# Nanobody design against a Pseudomonas hexapeptide repeat protein

The starting design is a 122-residue nanobody (VHH) modelled against a bacterial transferase hexapeptide repeat protein from the Pseudomonas syringae group.

Target sequence, possibly a single domain: MKYRLGESRVQTDPQSWVAPNAVLIGNVRLEAGASVWFNVVLRGDNELIHIGENSNVQDGTVMHTDMGSPLSIGKSVTIGHNAMTITA

Starting nanobody: QVQLQESGGGLVQPGGSLTLSCAASGYISSDSAMGWFRQAPGKENEGVAAIRVRDGVTTYADSVKGRFTISRDNAKDTVYLRMNSLKPEDTAIYYCASVNYDYSRGRFIHYWGQGTQVTVSS

Co-folded model of the target and the binder:
């Protein structure tokens, strides 16, 4: 599920794969070959959450950004199951 | 490598049913997932249903929950989408897709089918 937040919208590359029950909110960008697995929540309420090329965010991971603290994941990275990543 | 071929699309009336099939040629590893995505005219691609190969765990978009069922044939690399209680809003091109872990390359590779049209109209 992809949710706009004001003027911030989710931007997913056509070559990305997003599980139907993953929740992507606001300022989120997925690059080519990125995948977001089951029950993942990406909350880009304020700053960008950027998932780089060919990276995968495994089941149950939660990511959230706060004002002034963007989150950027590089290329070919695996974020393991049930990870929690919060910028402050 | 892997080719995905969808079938079973067509024209149905509201309230009707369809079953889509996706046949995979080539190897789908147990560390993979397969799913159905759809794109309606003027809209972005959205995930509909997905199944994790290793343990068969399924997931659905809220908009189709209770109406659609994804399943996989354990003996074949074939995934099905049984669609009941169809609505005009379900009209879209439906794509089969996999996120396949390729052990020889050590990374996930995405495969997409060509799509099959589902039209729900009175």
């Amino acid at each position: 599920m992809k949710y706009r937040l004001g003027e911030s919208r989710v931007q997913t590359d056509p070559q990305s794969w997003v599980a139907p029950n993953a929740v992507l909110i606001g300022n989120v960008r997925l690059e080519a070959g990125a995948s977001v697995w089951f029950n993942v929540v990406l909350r880009g309420d304020n700053e960008l959450i950027h998932i780089g090329e060919n990276s995968n965010v495994q089941d149950g991971t939660v990511m959230h950004t706060d004002m002034g603290s963007p989150l950027s994941i590089g290329k070919s990275v695996t974020i393991g199951h049930n990870a929690m990543t919060i910028t402050a | 490598q892997v080719q995905l071929q969808e079938s079973g699309g067509g024209l149905v009336q509201p309230g009707g049913s369809l079953t889509l099939s996706c046949a995979a040629s080539g190897y789908i590893s147990s560390d993979s997932a397969m799913g159905w995505f759809r794109q309606a005219p003027g809209k972005e691609n959205e995930g509909v249903a997905a199944i994790r190969v290793r343990d068969g765990v399924t997931t659905y978009a809220d908009s189709v929950k209770g109406r659609f069922t994804i399943s996989r044939d354990n003996a074949k690399d074939t995934v099905y989408l049984r669609m009941n209680s169809l609505k005009p809003e379900d009209t879209a091109i439906y794509y089969c897709a996999s996120v396949n872990y390729d052990y020889s390359r050590g990374r996930f590779i995405h495969y997409w089918g060509q799509g099959t049209q589902v039209t729900v109209s009175s």

Numbering is sequential along each chain and follows no antibody scheme. The nanobody sits over three target aromatics, W17, W37 and F38. Binder A33 in CDR1 touches all three, and framework F37 rests on target W17 and V18. CDR2 covers the side around target F38, while CDR3 runs across W17, W37 and the neighboring loops.

All structures here are computed, as is every verdict on whether a swap strengthens, weakens or preserves binding. Each mutant is made from the parent, meaning the best design so far, and swaps always name binder residues.

## Around the aromatic patch

The first mutant combines S32R, T59Y, S98D and F108I. Binder T59 lies against target P20, N21 and F38 and hydrogen-bonds to N21, while binder F108 rests on target W37 and N56. The serines at 32 and 98 graze target W37 and W17, respectively. If these swaps are applied, predicted binding drops sharply. No reliable pose emerges, so the cause cannot be traced to one swap.

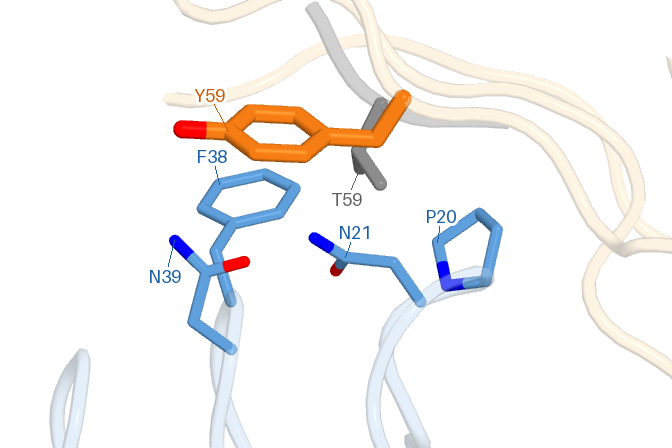
T59Y beside target P20, N21, F38 and N39, with the old side chain gray, the new one orange and target residues blue. These views use one predicted model apiece and draw its polar contacts as dashes; only those that persist from model to model count as bonds in the text.

The next mutant carries A33D, T59I, A97L and V99A. Binder A33 and V99 both contact the two target tryptophans, T59 bonds to target N21, and A97 brushes target W17. Benchmarked against the parent, it ranks far lower for predicted binding. Its placement is uncertain, but a carboxylate among aromatic rings and the loss of the threonine hydroxyl are plausible costs.

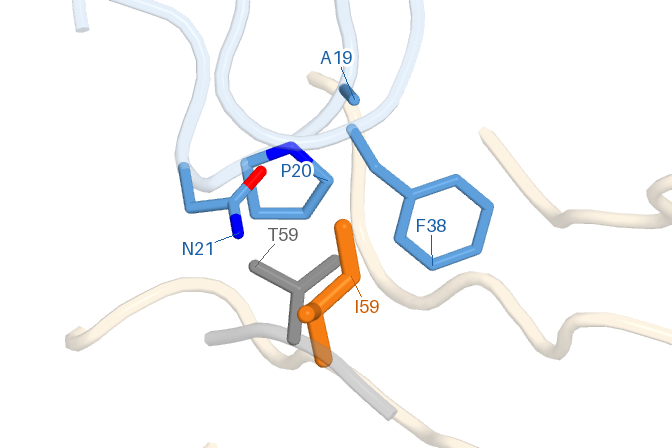
T59I with target A19, P20, N21 and F38.

R52S and F108S change both sides of the patch. In CDR2, R52 leans on target F38 and forms a salt bridge with target D59; in CDR3, F108 covers target W37 and N56. The prediction for the pair is a large impairment. The model finds no convincing fit, perhaps because serines are too short to replace either set of contacts.

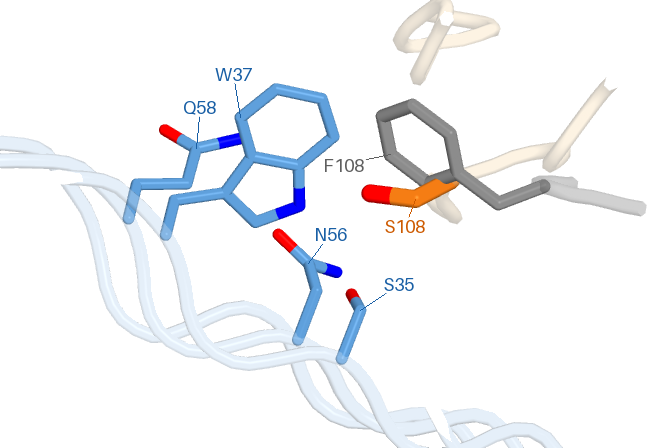
F108S with target S35, W37, N56 and Q58.

S32I and G35H in CDR1 come with A50K and I51R in CDR2. Binder A50 nestles against target W17, P20 and F38, while the other three only skim the aromatics. With these swaps, binding is expected to fall steeply. The complex is not placed with confidence, and larger side chains may simply lack room where alanine and glycine sit.

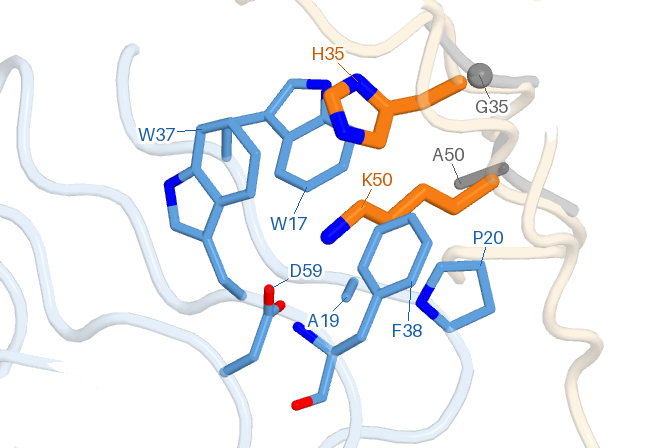
A50K and G35H laid onto the parent's pose, with target W17, A19, P20, W37, F38 and D59.

Another mutant makes S32V, R52K, T59Q and V99I. In the parent, S32 grazes target W37, R52 and T59 make polar links to target D59 and N21, and V99 sits on the tryptophans. This variant ranks below the parent for computed binding. Binder K52 keeps the salt bridge, Q59 keeps the hydrogen bond and I99 still meets both rings. However, Q59 does not pack against target P20, V32 has no stable contact, and binder A33 loses target W37 and F38. Looser central packing may outweigh a new contact between binder R107 and target N54.

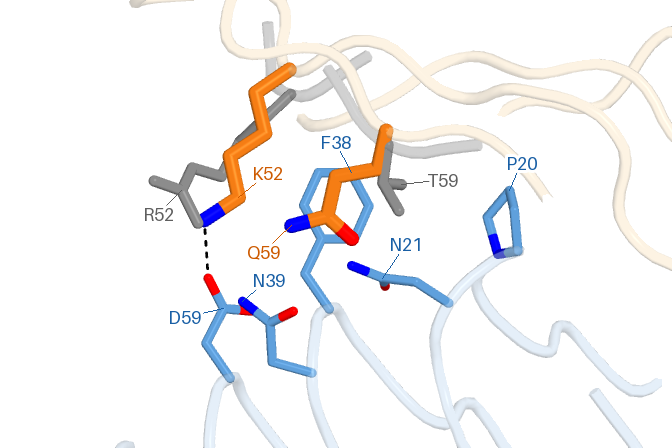
T59Q and R52K with target P20, N21, F38, N39 and D59.

R52S is next paired with S98G, replacing the arginine that meets target F38 and D59 and a CDR3 serine at the edge of target W17. The computed verdict is a severe impairment. There is no dependable pose. The missing salt bridge is a likely reason, though glycine could also loosen CDR3.

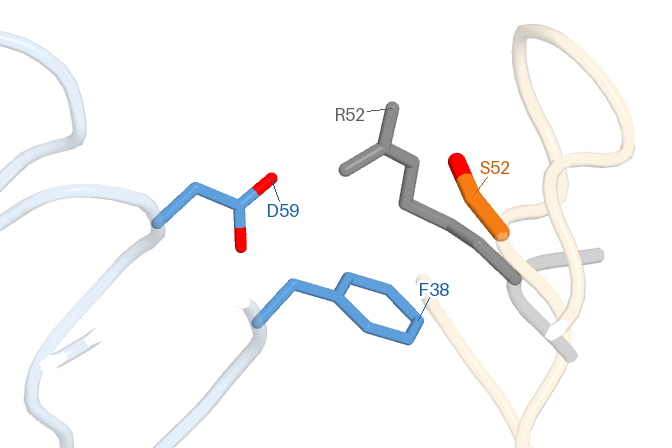
R52S with target F38 and D59.

## CDR3 and the target backbone near W17

Still on the starting design, I51L is combined with Y101P, F108H and H110N. Binder I51 skims target F38, Y101 has no lasting contact, and F108 lies on target W37 and N56. Binder H110 hydrogen-bonds to the backbone of target Q15 and G33 and presses on S16, W17 and G33 through S35. If these swaps are made, predicted binding goes up, and this mutant becomes the parent.

Binder H108 keeps the old packing and adds a hydrogen bond to target N56. N110 covers less surface but bonds to the backbone of target Q15, G33 and A34, while binder L51 and P101 remain peripheral. Elsewhere, the binder's A97 backbone bonds to target W17, its W112 bonds to the target Q15 backbone and its V99 reaches target S35, although its A33 loses target F38. The richer hydrogen bonding probably explains the gain, but no swap can be credited alone.

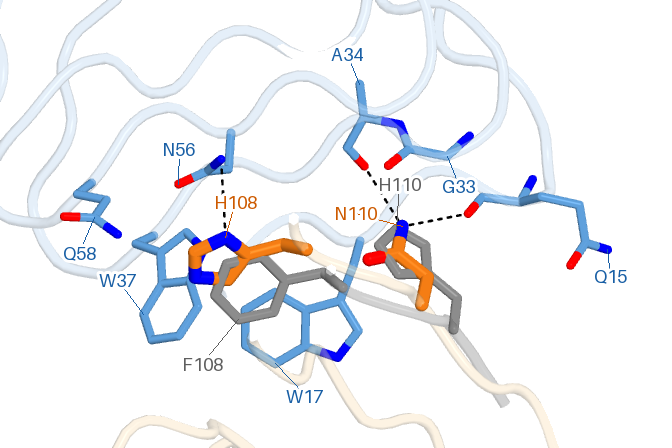
H110N and F108H with target Q15, W17, G33, A34, W37, N56 and Q58.

On this parent come A33V, R105S, H108Y and N110H. Binder A33 touches the tryptophans, H108 bonds to target N56, N110 holds the target backbone, and R105 has no steady partner. Against the parent, the mutant ranks much lower for modelled binding, and no clear pose is found. Histidine at 110 is accommodated in the starting design, so that reversion alone is unlikely to explain the result.

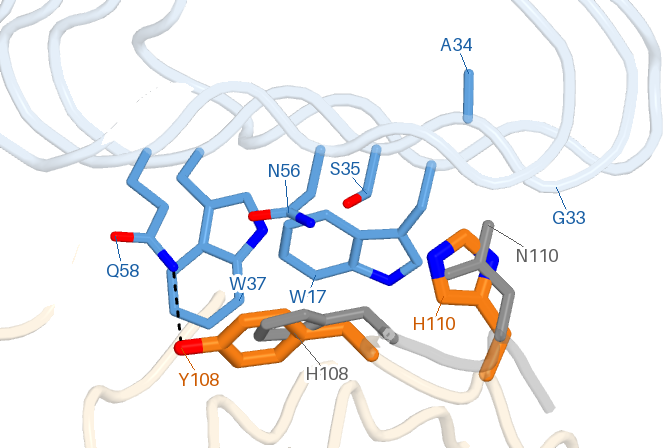
N110H and H108Y with target W17, G33, A34, S35, W37, N56 and Q58.

A97P and S98K alter the base of CDR3, where the A97 backbone bonds to target W17 and S98 lightly touches it. A large impairment is predicted. Binder P97 packs against W17 without the bond, and K98 finds no stable partner. The binder also loses its H108 bond to target N56, its V57 contact with target F38 and its V99 contact with target S35. New framework contacts, from N45 to target P14 and from W112 to target S16, suggest that the nanobody shifts on the surface.

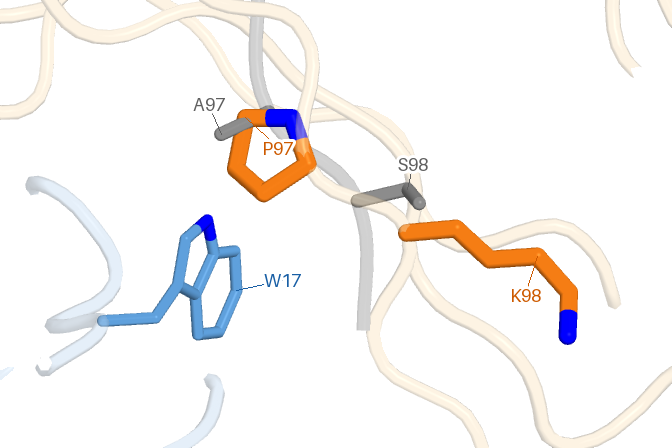
A97P and S98K with target W17.

A33N, A50Q, L51F and N110D are tested together. The two alanines face the aromatic patch, L51 brushes target F38, and N110 bonds to the target backbone. With this set applied, computed binding goes far down. The pose is unresolved. Polar amides may suit the rings poorly, and aspartate lacks the side-chain donor that asparagine can offer backbone carbonyls.

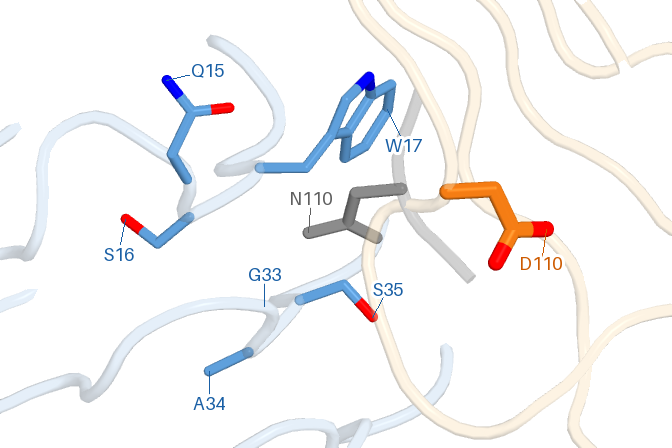
N110D laid onto the parent's pose, with target Q15, S16, W17, G33, A34 and S35.

## Target F38 and the neighboring tryptophans

L51G and R52T replace adjacent CDR2 residues, one skimming target F38 and the other lying on it while pairing with target D59. The variant ranks far below the parent for predicted binding. It has no trustworthy pose; threonine cannot form the salt bridge, and glycine may weaken the loop's support.

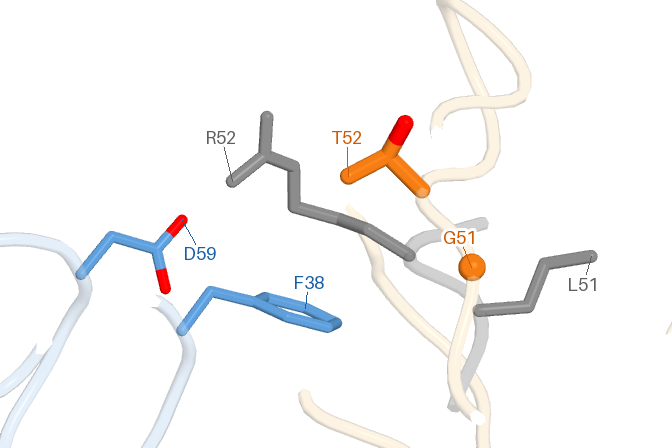
R52T and L51G with target F38 and D59.

The next swaps are A33M, M34F, V99R and N110R. Binder A33 and V99 sit on the tryptophans, V99 also meets target S35, M34 grazes target W17, and N110 bonds to the target backbone. The modelled effect is a heavy impairment. No settled pose appears, possibly because four larger side chains crowd the interface or disturb the nanobody's fold.

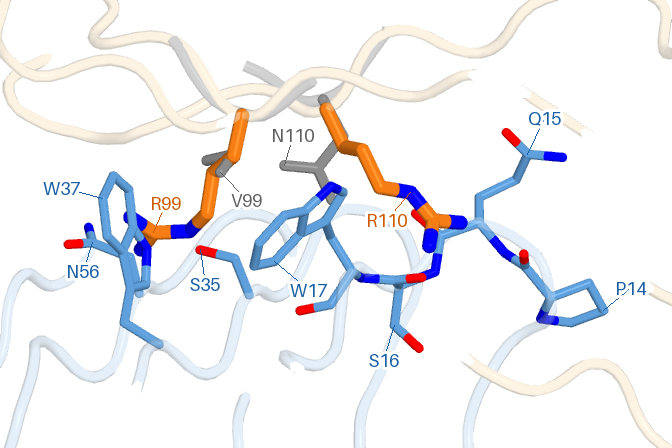
N110R and V99R laid onto the parent's pose, with target P14, Q15, S16, W17, S35, W37 and N56.

A33L is paired with R105S. Binder A33 touches target W17 and W37, and R105 in CDR3 makes no consistent contact. If both are applied, predicted binding rises, and both carry forward into the new parent. Binder L33 spans target W17, W37 and F38, while S105 stays unengaged. Binder R107 gains packing and a hydrogen bond with target S76, though H108 loses its bond to target N56. Leucine plausibly fills the space between the rings better, but neither swap is tested alone.

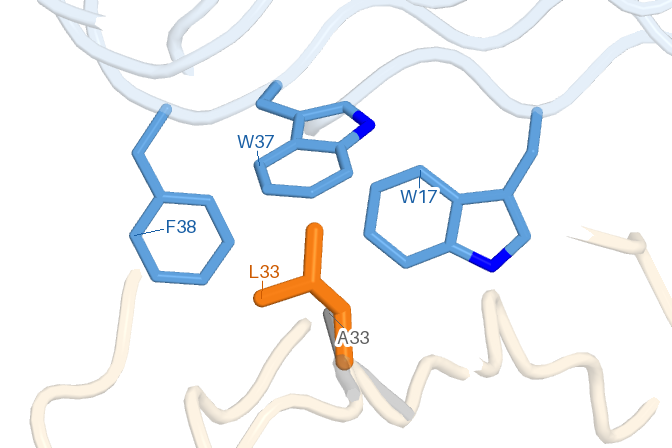
A33L with target W17, W37 and F38.

## The polar rim and CDR2

T59Y and N110I change two hydrogen-bonding residues, which hold target N21 and the backbone of target Q15, G33 and A34, respectively. Compared with the parent, this mutant ranks far lower for computed binding. It cannot be placed reliably. Isoleucine's side chain makes no hydrogen bonds, and tyrosine may be too bulky beside target P20.

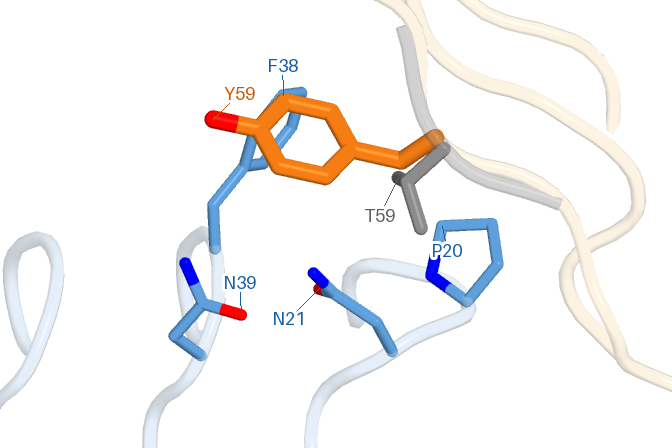
T59Y laid onto the parent's pose, with target P20, N21, F38 and N39.

R52S and T59L replace the CDR2 partners of target D59 and N21, both of which also touch target F38. The expected result is a major impairment. No credible pose forms, plausibly because neither new side chain can keep the old polar link.

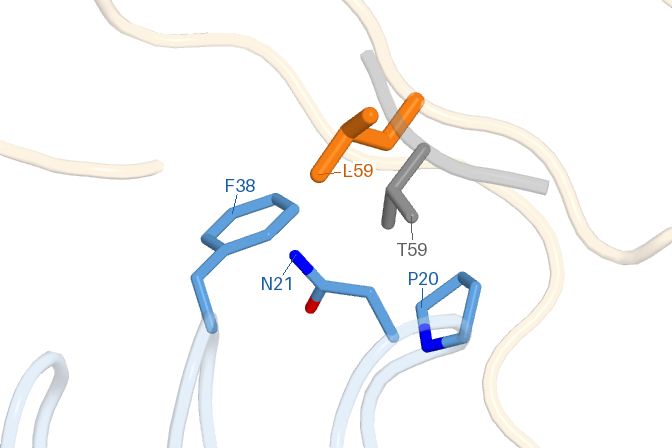
T59L with target P20, N21 and F38.

R52M and V57I change two CDR2 residues resting on target F38, the first also bridging to target D59. With these swaps, predicted binding falls a long way. Binder M52 still packs against F38 but has no salt bridge, I57 hardly reaches the ring, and the A97 backbone bond to target W17 disappears. This suggests that hydrophobic contact at 52 is not enough, although V57I may share the cost.

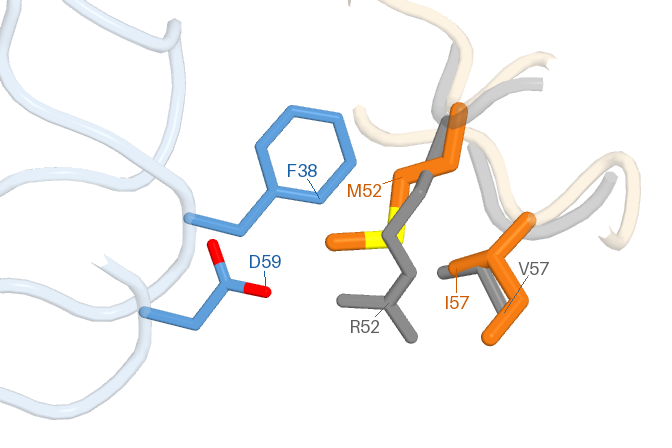
R52M and V57I with target F38 and D59.

L33V comes with R52E, V57E and S104D. Binder L33 spans the three aromatics, R52 pairs with target D59, V57 rests on target F38, and S104 has no steady contact. The variant ranks far beneath the parent for modelled binding. Its pose is undetermined, but the CDR2 glutamates may be repelled by target D59, and valine has less reach than leucine.

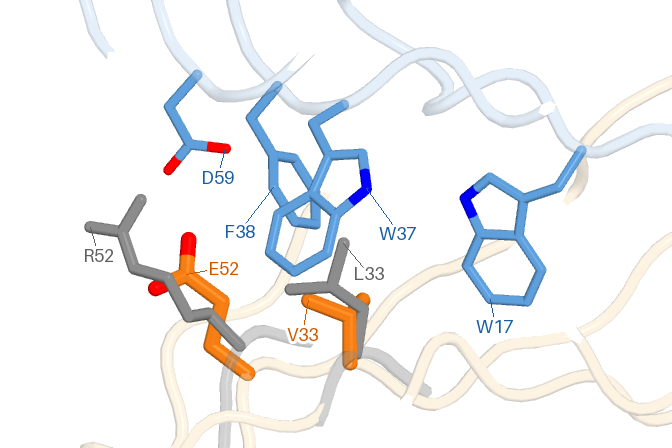
L33V and R52E with target W17, W37, F38 and D59.

## The whole interface

The best design carries A33L, I51L, Y101P, R105S, F108H and H110N. It ranks far above the start for predicted binding, and its interface is modelled with moderate confidence.

Final nanobody: QVQLQESGGGLVQPGGSLTLSCAASGYISSDSLMGWFRQAPGKENEGVAALRVRDGVTTYADSVKGRFTISRDNAKDTVYLRMNSLKPEDTAIYYCASVNPDYSSGRHINYWGQGTQVTVSS

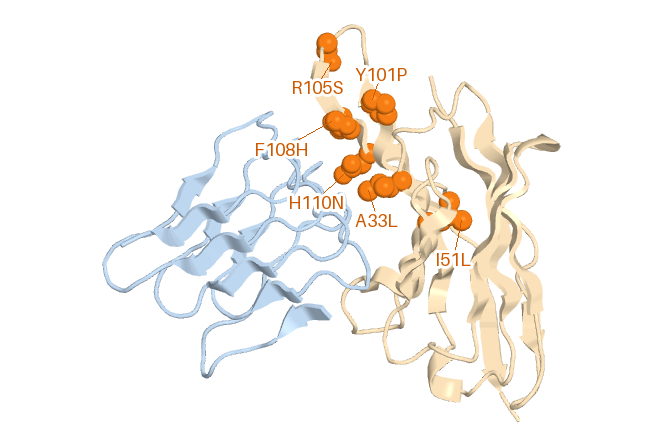
The final complex, with the target pale blue, the binder pale orange and side chains that differ from the start as orange spheres.

The predictions favor a nonpolar center over target W17, W37 and F38, built from leucine at binder position 33, phenylalanine at 37, alanine at 50 and valines at 57 and 99. Around it they favor specific polar partners: a positive side chain at 52, preferably arginine, for target D59; threonine at 59 for target N21; and asparagine at 110 for the target backbone. They also favor a histidine ring at 108 against target W37 and N56, and a backbone at 97 that can bond to target W17.

They disfavor losing the charge at 52, placing charged or large polar side chains over the aromatic patch, and introducing proline at 97 with lysine at 98. Every mutant combines several swaps, so these preferences are inferences, with the most consistent support for keeping the salt bridge from binder R52 to target D59.